Interviewer: The target is 4a-hydroxytetrahydrobiopterin dehydratase.

Target sequence: MMQLEKVFSFNNFEEALAFTNKVGRISEAAGHHPAVLTEWGRVSITWWSHKIRGLHHNDFIMAAKTDAIQTL

Starting nanobody: EVQLQASGGGLVQAGGSLRLSCAASGSIYRVDSMAWYRQSPGKERELVAKSNGRTSYYADSVKGRFTISNDAAKNTVDLQMNSLKPEDTAVYYCNARLIIDPNDLGLFLRVWGQGTQVTVSS

The two are predicted to dock like this:
Amino acid sequence: MMQLEKVFSFNNFEEALAFTNKVGRISEAAGHHPAVLTEWGRVSITWWSHKIRGLHHNDFIMAAKTDAIQTL
Amino acid sequence: EVQLQASGGGLVQAGGSLRLSCAASGSIYRVDSMAWYRQSPGKERELVAKSNGRTSYYADSVKGRFTISNDAAKNTVDLQMNSLKPEDTAVYYCNARLIIDPNDLGLFLRVWGQGTQVTVSS
């Protein structure tokens, strides 16, 4: 099974947690939910699709939407 | 398409040795890390060893007996298992964290190989 992962760095846990909440909102809006790991100064996000034995185009779309959060 | 192929499992007597191999194939820019996990029936999958080519981690139960090694030229990671015990009996899975796009080093592909059975008889 393949999964897509993106890792984002922050200055502290509070910023990482705030970013995590934004990821939650865009994931809920898209109906495509990742696994999210939030640590001090770091958020790791993992997407996958079991239905197609690999990664789907929507997984890459979600990664790009997540990148857009960080530029705000 | 990126794939991991695990091999080298089998049946061995206690005190014996086995060498597992895991090869990554496909369009890969760089291997970030490779790892071996194992799972016994009714138990959760556990990390056995992990390497990024610079440093290695080992579970306490295998330290001194198992050695992980990378071959960057072949995109392989091997697990040398010595002094095997019946409690090492499990399905062993390799896992790789890969960078596939040199223009996005924060984007990783995580891939699991098919398991290989290791059985250690007493």
């Amino acid at each position: 099974m393949m999964q897509l992962e993106k890792v984002f760095s922050f200055n502290n846990f509070e910023e990482a947690l705030a970013f995590t909440n934004k990821v939650g909102r865009i994931s809920e809006a898209a109906g495509h939910h990742p696994a999210v790991l939030t640590e001090w100064g770091r958020v790791s996000i993992t997407w996958w699709s079991h239905k197609i034995r690999g990664l789907h185009h929507n997984d890459f779309i979600m990664a790009a939407k997540t990148d857009a959060i960080q530029t705000l | 398409e990126v794939q991991l192929q695990a091999s080298g499992g089998g049946l061995v007597q206690a005190g014996g040795s086995l060498r597992l191999s895991c090869a990554a194939s496909g369009s890969i820019y760089r291997v970030d890390s490779m790892a071996w996990y194992r799972q016994s029936p009714g138990k959760e999958r556990e990390l056995v060893a992990k390497s990024n080519g610079r440093t290695s981690y080992y579970a306490d139960s295998v330290k001194g007996r198992f050695t992980i090694s990378n071959d960057a030229a072949k995109n392989t990671v091997d697990l040398q298992m010595n002094s095997l015990k019946p409690e090492d009996t499990a399905v062993y899975y390799c896992n790789a964290r890969l960078i596939i796009d040199p223009n996005d080093l924060g984007l990783f592909l995580r891939v699991w190989g098919q398991g290989t059975q290791v059985t250690v008889s007493s």

Designer: All structures and binding effects here are computed, and would need confirming by experiment.

Interviewer: Numbering each chain sequentially, the binder's Arg110, in CDR3, makes a backbone hydrogen bond with the target's Gln3 and a salt bridge with its Glu5. Would Arg110Gln make the binder better?

Designer: Probably not; predicted binding looks unchanged. Glutamine keeps the backbone bond and hydrogen-bonds to Glu5, which suggests the positive charge is dispensable. The starting design remains the reference, our best so far.

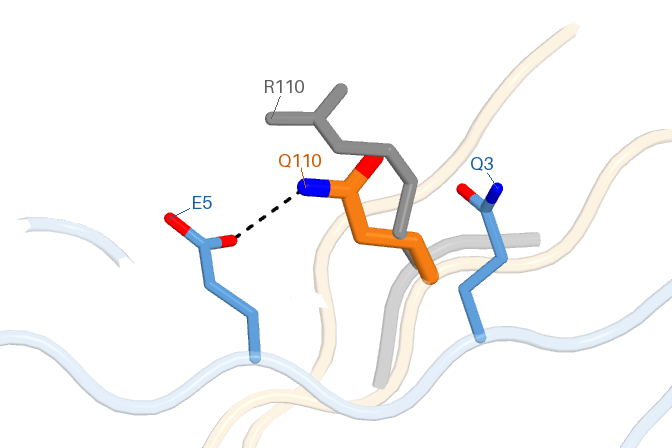
Arg110Gln beside the target's Gln3 and Glu5, with the old side chain gray, the new one orange and target residues blue. Dashes in these pictures mark polar contacts in a single prediction; the text follows the consensus of the predictions, so the two can differ.

Interviewer: Also in CDR3, Leu107 rests against the target's Leu4 and Lys6. Does Leu107Tyr + Arg110Thr show enhanced affinity over the reference?

Designer: No, predicted affinity is diminished. The variant has no reliable placement on the target, so its contacts can't be read. Tyrosine may be too bulky for leucine's spot, but threonine could also be responsible.

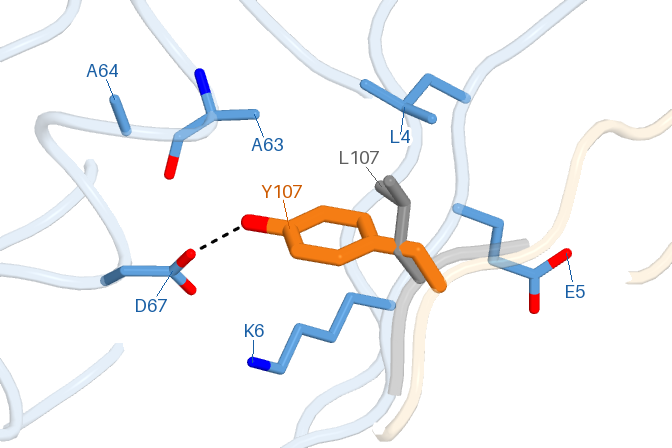
Leu107Tyr with the target's Leu4, Lys6, Ala63 and Asp67.

Interviewer: What consequence does Arg110Lys have, given arginine's salt bridge to the target's Glu5?

Designer: Predicted binding becomes stronger, and this variant is the new reference. Lysine keeps the backbone bond to Gln3 and lies against Glu5 without a salt bridge, while the binder's framework Glu1 loses touch with the target's Met2. The slimmer side chain may fit more easily, though the contacts don't explain the gain.

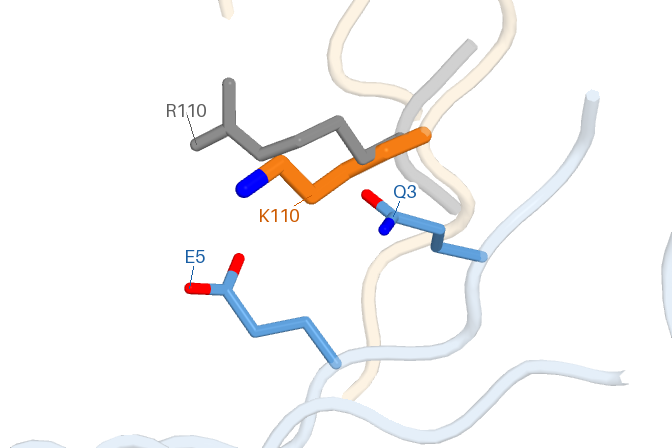
Arg110Lys beside the target's Gln3 and Glu5.

Interviewer: Asp104 in CDR3 forms a salt bridge with the target's Lys6, but sits near its like-charged Asp67. Is binding impaired by Asp104Gln?

Designer: No, it's predicted to be preserved. Glutamine only grazes those residues, so losing the attraction and the repulsion may roughly cancel. The reference keeps aspartate.

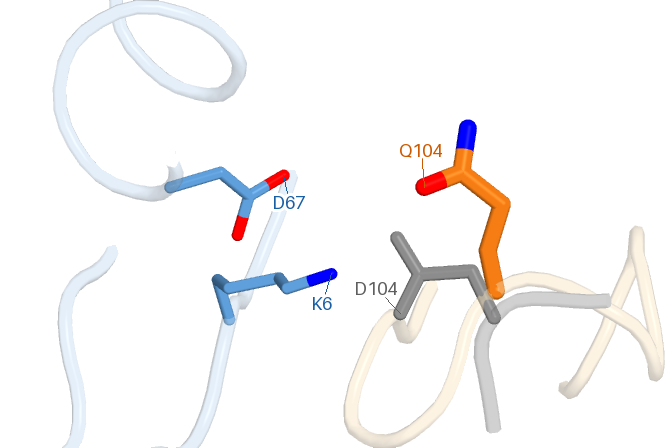
Asp104Gln near the target's Lys6 and Asp67.

Interviewer: Suppose I say that Leu107Met, at the contact with the target's Leu4 and Lys6, would impair recognition. True?

Designer: Not true; modelled recognition stays steady. Methionine covers the same residues, as suits a flexible hydrophobic side chain of similar size. The binder's Arg97 is also no longer close to the target's like-charged Arg42, with no evident benefit. Leucine stays.

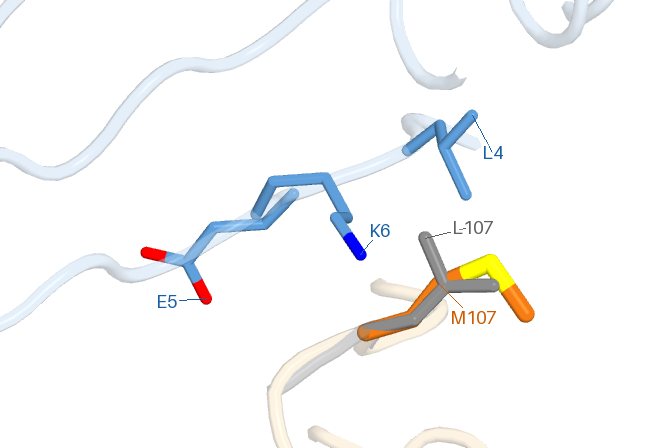
Leu107Met with the target's Leu4, Glu5 and Lys6.

Interviewer: Phe108 in CDR3 bonds backbone to backbone with the target's Glu5 and lies across Glu5 and Val7, while Asp104 pairs with Lys6. Describe the consequence of Asp104Tyr + Phe108Trp.

Designer: Decline, and the predicted drop is large. No dependable binding arrangement emerges. Both substitutions add bulk and could crowd the interface, but their effects can't be separated.

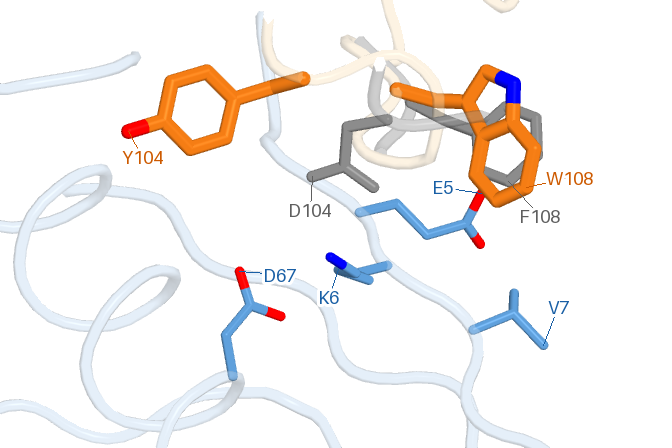
Asp104Tyr + Phe108Trp with the target's Glu5, Lys6, Val7 and Asp67.

Interviewer: The CDR3 residues Leu109 and Val111 both touch Met2, in a loop at the target's N-terminus. Would Leu109Asn + Val111Met make the binder better?

Designer: Probably not; the prediction looks far worse, and where the binder sits becomes uncertain. Polar asparagine is a plausible misfit against a greasy methionine, although the change at 111 may contribute.

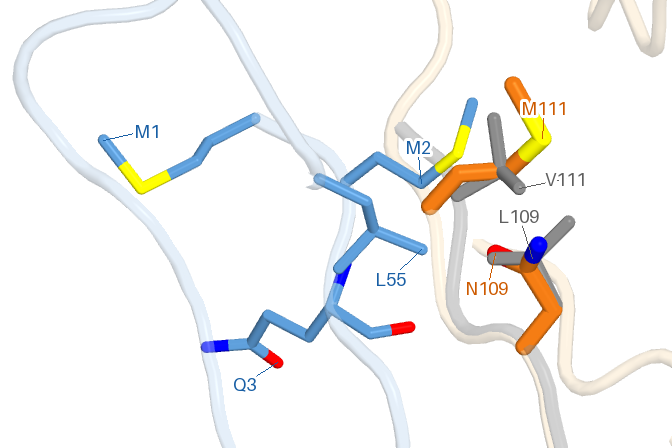
Leu109Asn + Val111Met near the target's Met1, Met2, Gln3 and Leu55.

Interviewer: Gly106 in CDR3 makes a backbone hydrogen bond with the target's Val7. Does Gly106Trp show enhanced affinity?

Designer: No, computed affinity is greatly diminished, with no trustworthy pose. Where backbones run this close, there is probably no room for tryptophan's large ring system.

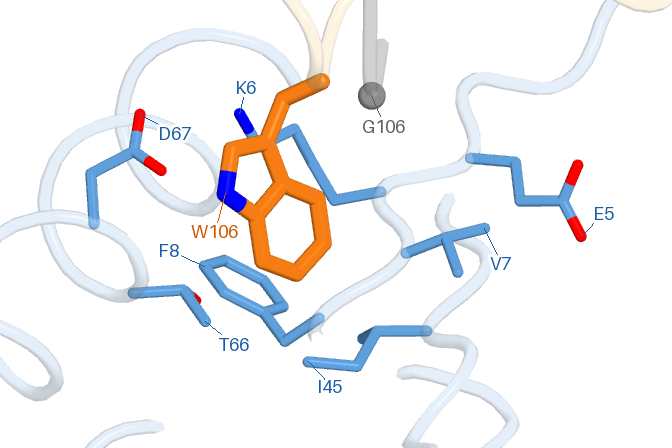
Gly106Trp laid onto the earlier design's pose, with the target's Lys6, Val7, Phe8 and Asp67.

Interviewer: Asp32 in CDR1 has no steady contact with the target, and Gly106 has its backbone bond to Val7. What consequence does Asp32Asn + Gly106Asn have?

Designer: Modelled binding becomes stronger, making this the reference. Asn106 keeps the backbone bond and adds a side-chain hydrogen bond to Val7's backbone, which may secure the pairing of the chains. Asn32 still makes no steady contact, but an indirect contribution can't be excluded.

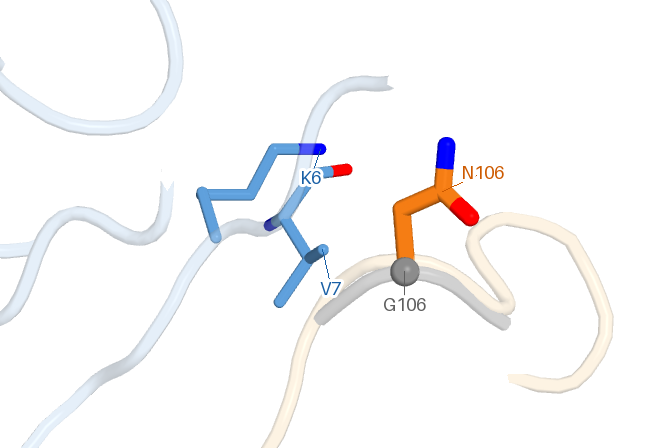
Gly106Asn beside the target's Lys6 and Val7.

Interviewer: Leu109 leans on the target's Met2. Is binding impaired by Leu109Gly?

Designer: Yes, it's predicted to be impaired. Glycine scarcely reaches Met2 or Gln3, and a new salt bridge from the binder's Lys110 to Glu5 doesn't compensate. Lost hydrophobic contact and a floppier backbone are likely reasons.

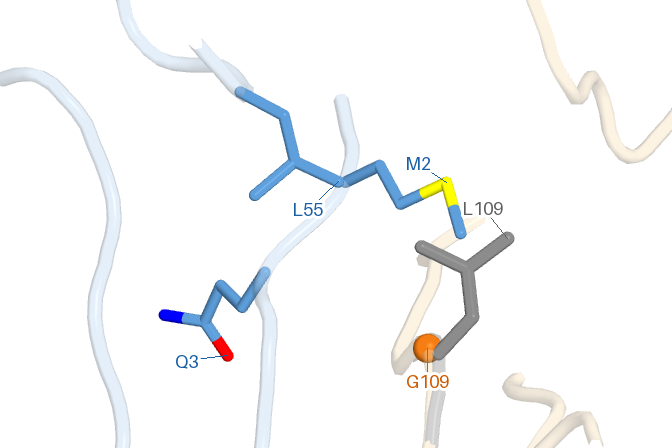
Leu109Gly with the target's Met2, Gln3 and Leu55.

Interviewer: Asn103 in CDR3 has no lasting target contact, while Asn106 bonds to the target's Val7 through backbone and side chain. Asn103Tyr + Asn106Gly would impair recognition: true?

Designer: True, predicted recognition suffers badly. Glycine retains only the backbone bond, and Tyr103 finds no steady partner. That fits a useful role for the Asn106 side chain, though tyrosine might also disturb the loop.

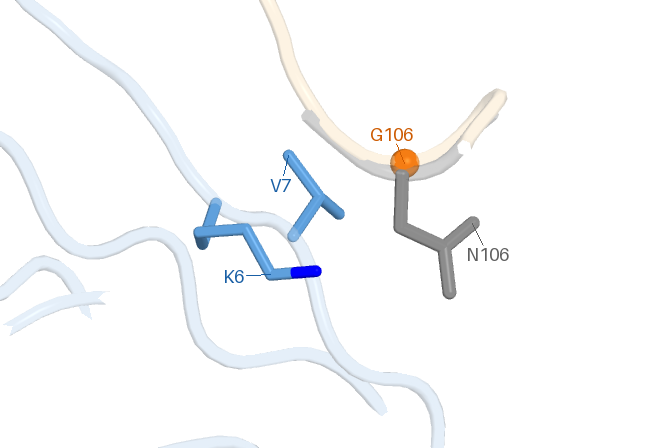
Asn106Gly beside the target's Lys6 and Val7.

Interviewer: Arg97 in CDR3 forms a salt bridge with the target's Glu5, and Phe108 covers Glu5 and Val7. What comes of Arg97Leu + Phe108Leu?

Designer: Decline, a steep one in the prediction. Leu97 hardly meets Glu5, and Leu108 keeps its Glu5 contacts but misses Val7. The binder's Asn106 loses its backbone-to-backbone bond with Val7, and Lys110 shifts its packing from Glu5 to Gln3. Either substitution could be loosening the interface.

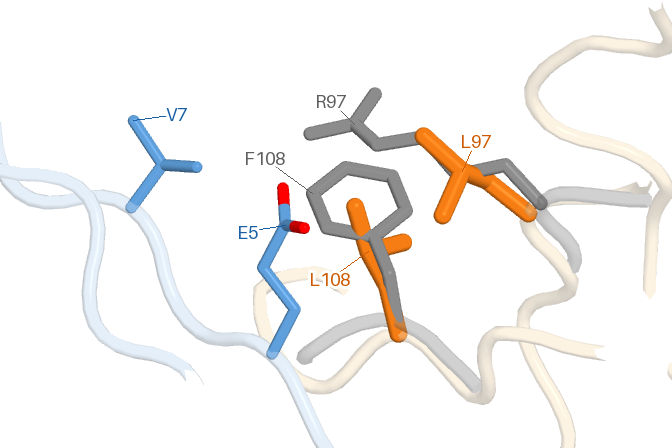
Arg97Leu + Phe108Leu with the target's Glu5 and Val7.

Interviewer: With Phe108 over the target's Glu5 and Val7, and Val111 against its Met2, would Phe108Val + Val111Leu make the binder better?

Designer: Probably not; it looks worse in the model. Val108 keeps only the backbone bond, while Leu111 still touches Met2. The binder's Lys110 gains a salt bridge to Glu5, and its framework Trp112 loses a backbone bond to Met1. I suspect the missing ring, but this pair doesn't isolate it.

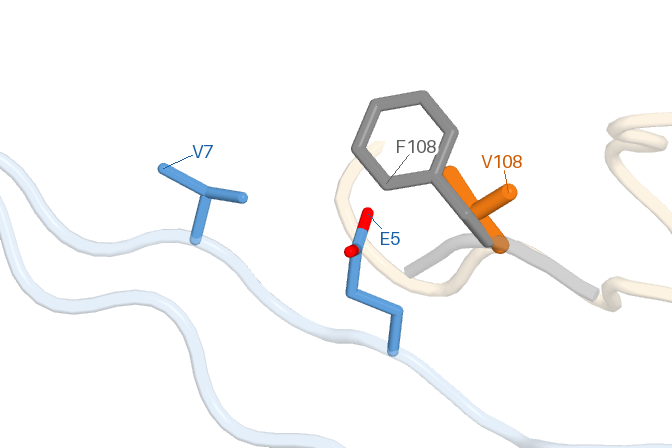
Phe108Val beside the target's Glu5 and Val7.

Interviewer: Lys110 bonds to the backbone of the target's Gln3 and lies along Glu5. Does Lys110Trp show enhanced affinity?

Designer: No, predicted affinity is comparable. Tryptophan keeps the backbone bond, rests on both residues and hydrogen-bonds to Glu5. The position evidently has room, but extra contact brings no gain, so lysine stays.

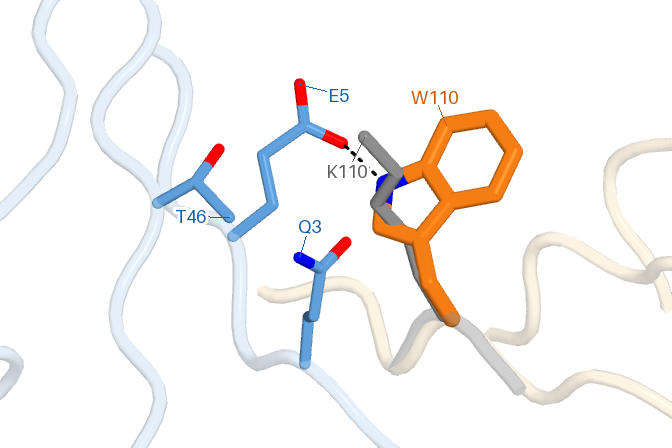
Lys110Trp with the target's Gln3, Glu5 and Thr46.

Interviewer: Asn106 hydrogen-bonds to the target's Val7, and Leu107 touches Leu4 and Lys6. What consequence does Asn106Leu + Leu107Ile have?

Designer: Computed binding becomes much weaker. Leu106 keeps the backbone bond and nestles against Val7, but its side chain cannot hydrogen-bond. Ile107 touches Lys6 but not Leu4, and the binder's Trp112 loses its bond to Met1. Hydrophobicity alone seems insufficient, with polarity at 106 or shape at 107 possibly mattering more.

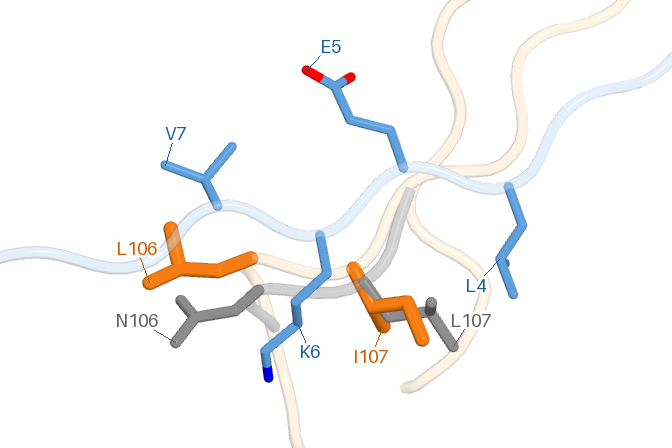
Asn106Leu + Leu107Ile with the target's Leu4, Glu5, Lys6 and Val7.

Interviewer: Phe108 spans the target's Glu5 and Val7. Is binding impaired by Phe108Leu alone?

Designer: Yes, severely, according to the prediction. Leucine maintains the backbone bond and the packing against Glu5, but falls short of Val7. The ring's reach therefore seems important, and this substitution could account for much of the earlier drop with Arg97Leu.

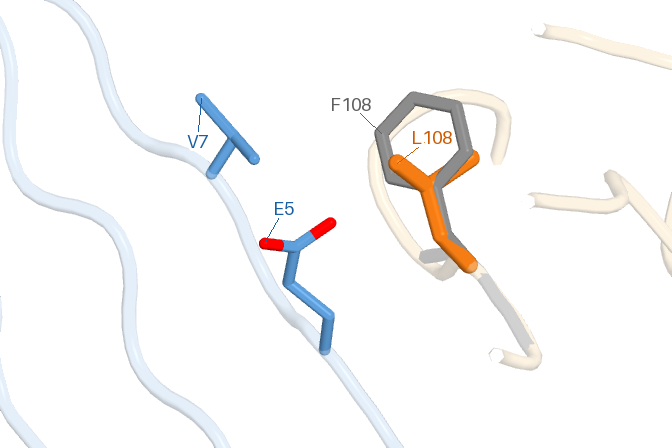
Phe108Leu beside the target's Glu5 and Val7.

Interviewer: Arg97 has its salt bridge to the target's Glu5, and Lys110 contacts Gln3 and Glu5. Arg97His + Lys110Asn would impair recognition: true?

Designer: True, recognition is expected to be impaired. His97 offers Glu5 only a hydrogen bond. Asn110 keeps the backbone bond and turns its side chain to Gln3, touching and hydrogen-bonding to it, and the binder's Phe108 stops packing against Glu5. Removing both positive charges near that glutamate may be the cost.

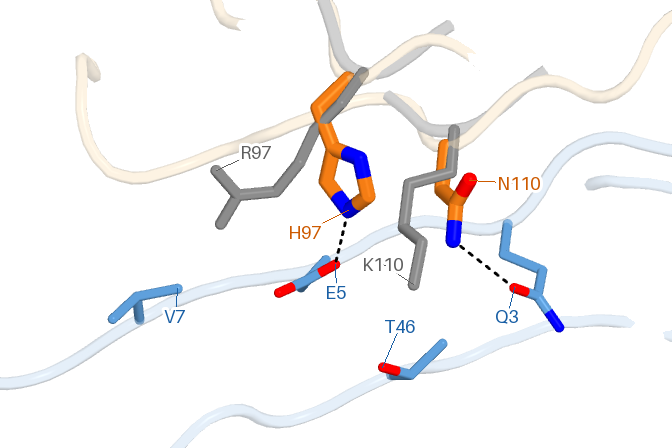
Arg97His + Lys110Asn with the target's Gln3, Glu5, Val7 and Thr46.

Interviewer: Leu107 sits against the target's Leu4 and Lys6, and Lys110 against Gln3 and Glu5. Give me a verdict on Leu107Asn + Lys110Arg.

Designer: Decline. The predicted loss is large, and the binder finds no convincing position. Arginine undoes an earlier gain, and asparagine puts a polar group beside Leu4, so both may contribute.

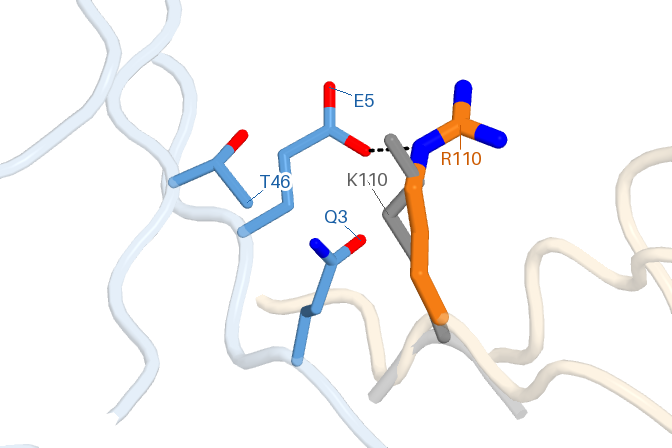
Lys110Arg with the target's Gln3, Glu5 and Thr46.

Interviewer: Asp104 pairs with the target's Lys6 close to Asp67, and Val111 touches Met2. Would Asp104Gln + Val111Leu make the binder better?

Designer: Probably, yes; predicted binding improves, and this becomes the reference. Gln104 hydrogen-bonds to Lys6 without repelling Asp67, and Leu111 maintains the Met2 contact. The binder's Asn106 now also rests against Lys6, while Trp112 loses its bond to Met1. Asp104Gln alone made no difference on an earlier reference, so the gain may come from Leu111, from the pair, or from glutamine alongside Asn106.

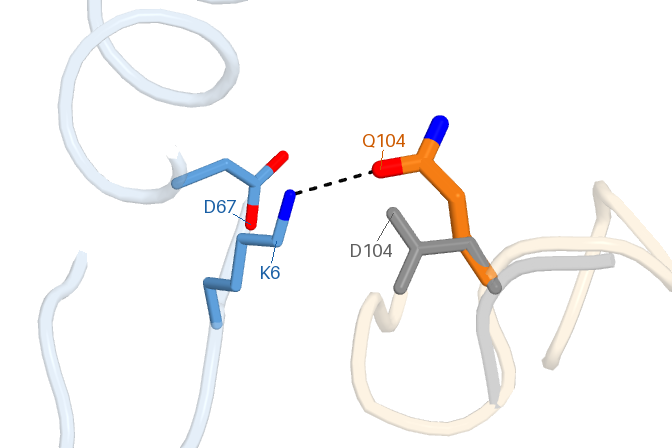
Asp104Gln near the target's Lys6 and Asp67.

Interviewer: Which design is best overall?

Designer: That last one, carrying Asp32Asn + Asp104Gln + Gly106Asn + Arg110Lys + Val111Leu. It is predicted to bind far better than the start, with moderate confidence in the modelled interface.

Final sequence: EVQLQASGGGLVQAGGSLRLSCAASGSIYRVNSMAWYRQSPGKERELVAKSNGRTSYYADSVKGRFTISNDAAKNTVDLQMNSLKPEDTAVYYCNARLIIDPNQLNLFLKLWGQGTQVTVSS

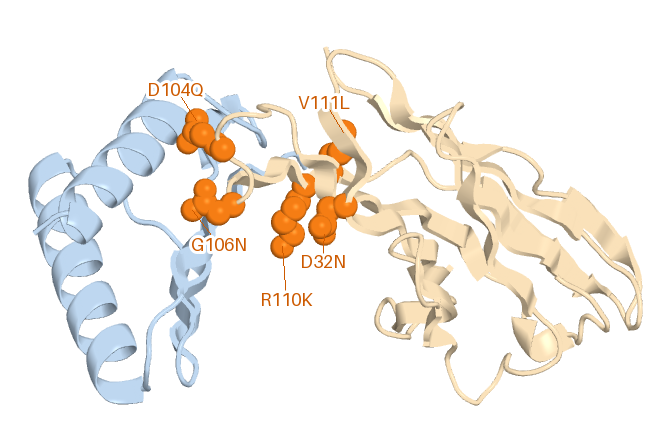
The final complex, with the target pale blue, the binder pale orange and side chains that differ from the start as orange spheres.

Interviewer: What does this target want from a binder?

Designer: The predictions favor a CDR3 that runs alongside the target's first strand, with binder positions 106, 108 and 110 bonding to the backbone of Val7, Glu5 and Gln3. They favor phenylalanine at 108 to reach Val7, and asparagine at 106 to hydrogen-bond to that residue's backbone. Leucine or methionine suits 107, against Leu4 and Lys6, and leucines at 109 and 111 suit Met2.

Around the target's Glu5, the best design keeps Arg97 for the salt bridge, though that residue is never varied alone. Position 110 is more tolerant, with lysine or tryptophan preferred. At 104, neutral glutamine can engage the target's Lys6 without opposing Asp67.

The clearest things to avoid are tryptophan at 106, a smaller aliphatic residue at 108 and glycine at 109. Asparagine at 107 or 109, and larger aromatics at 104, 107 or 108, also look unfavorable, although that evidence comes only from paired substitutions.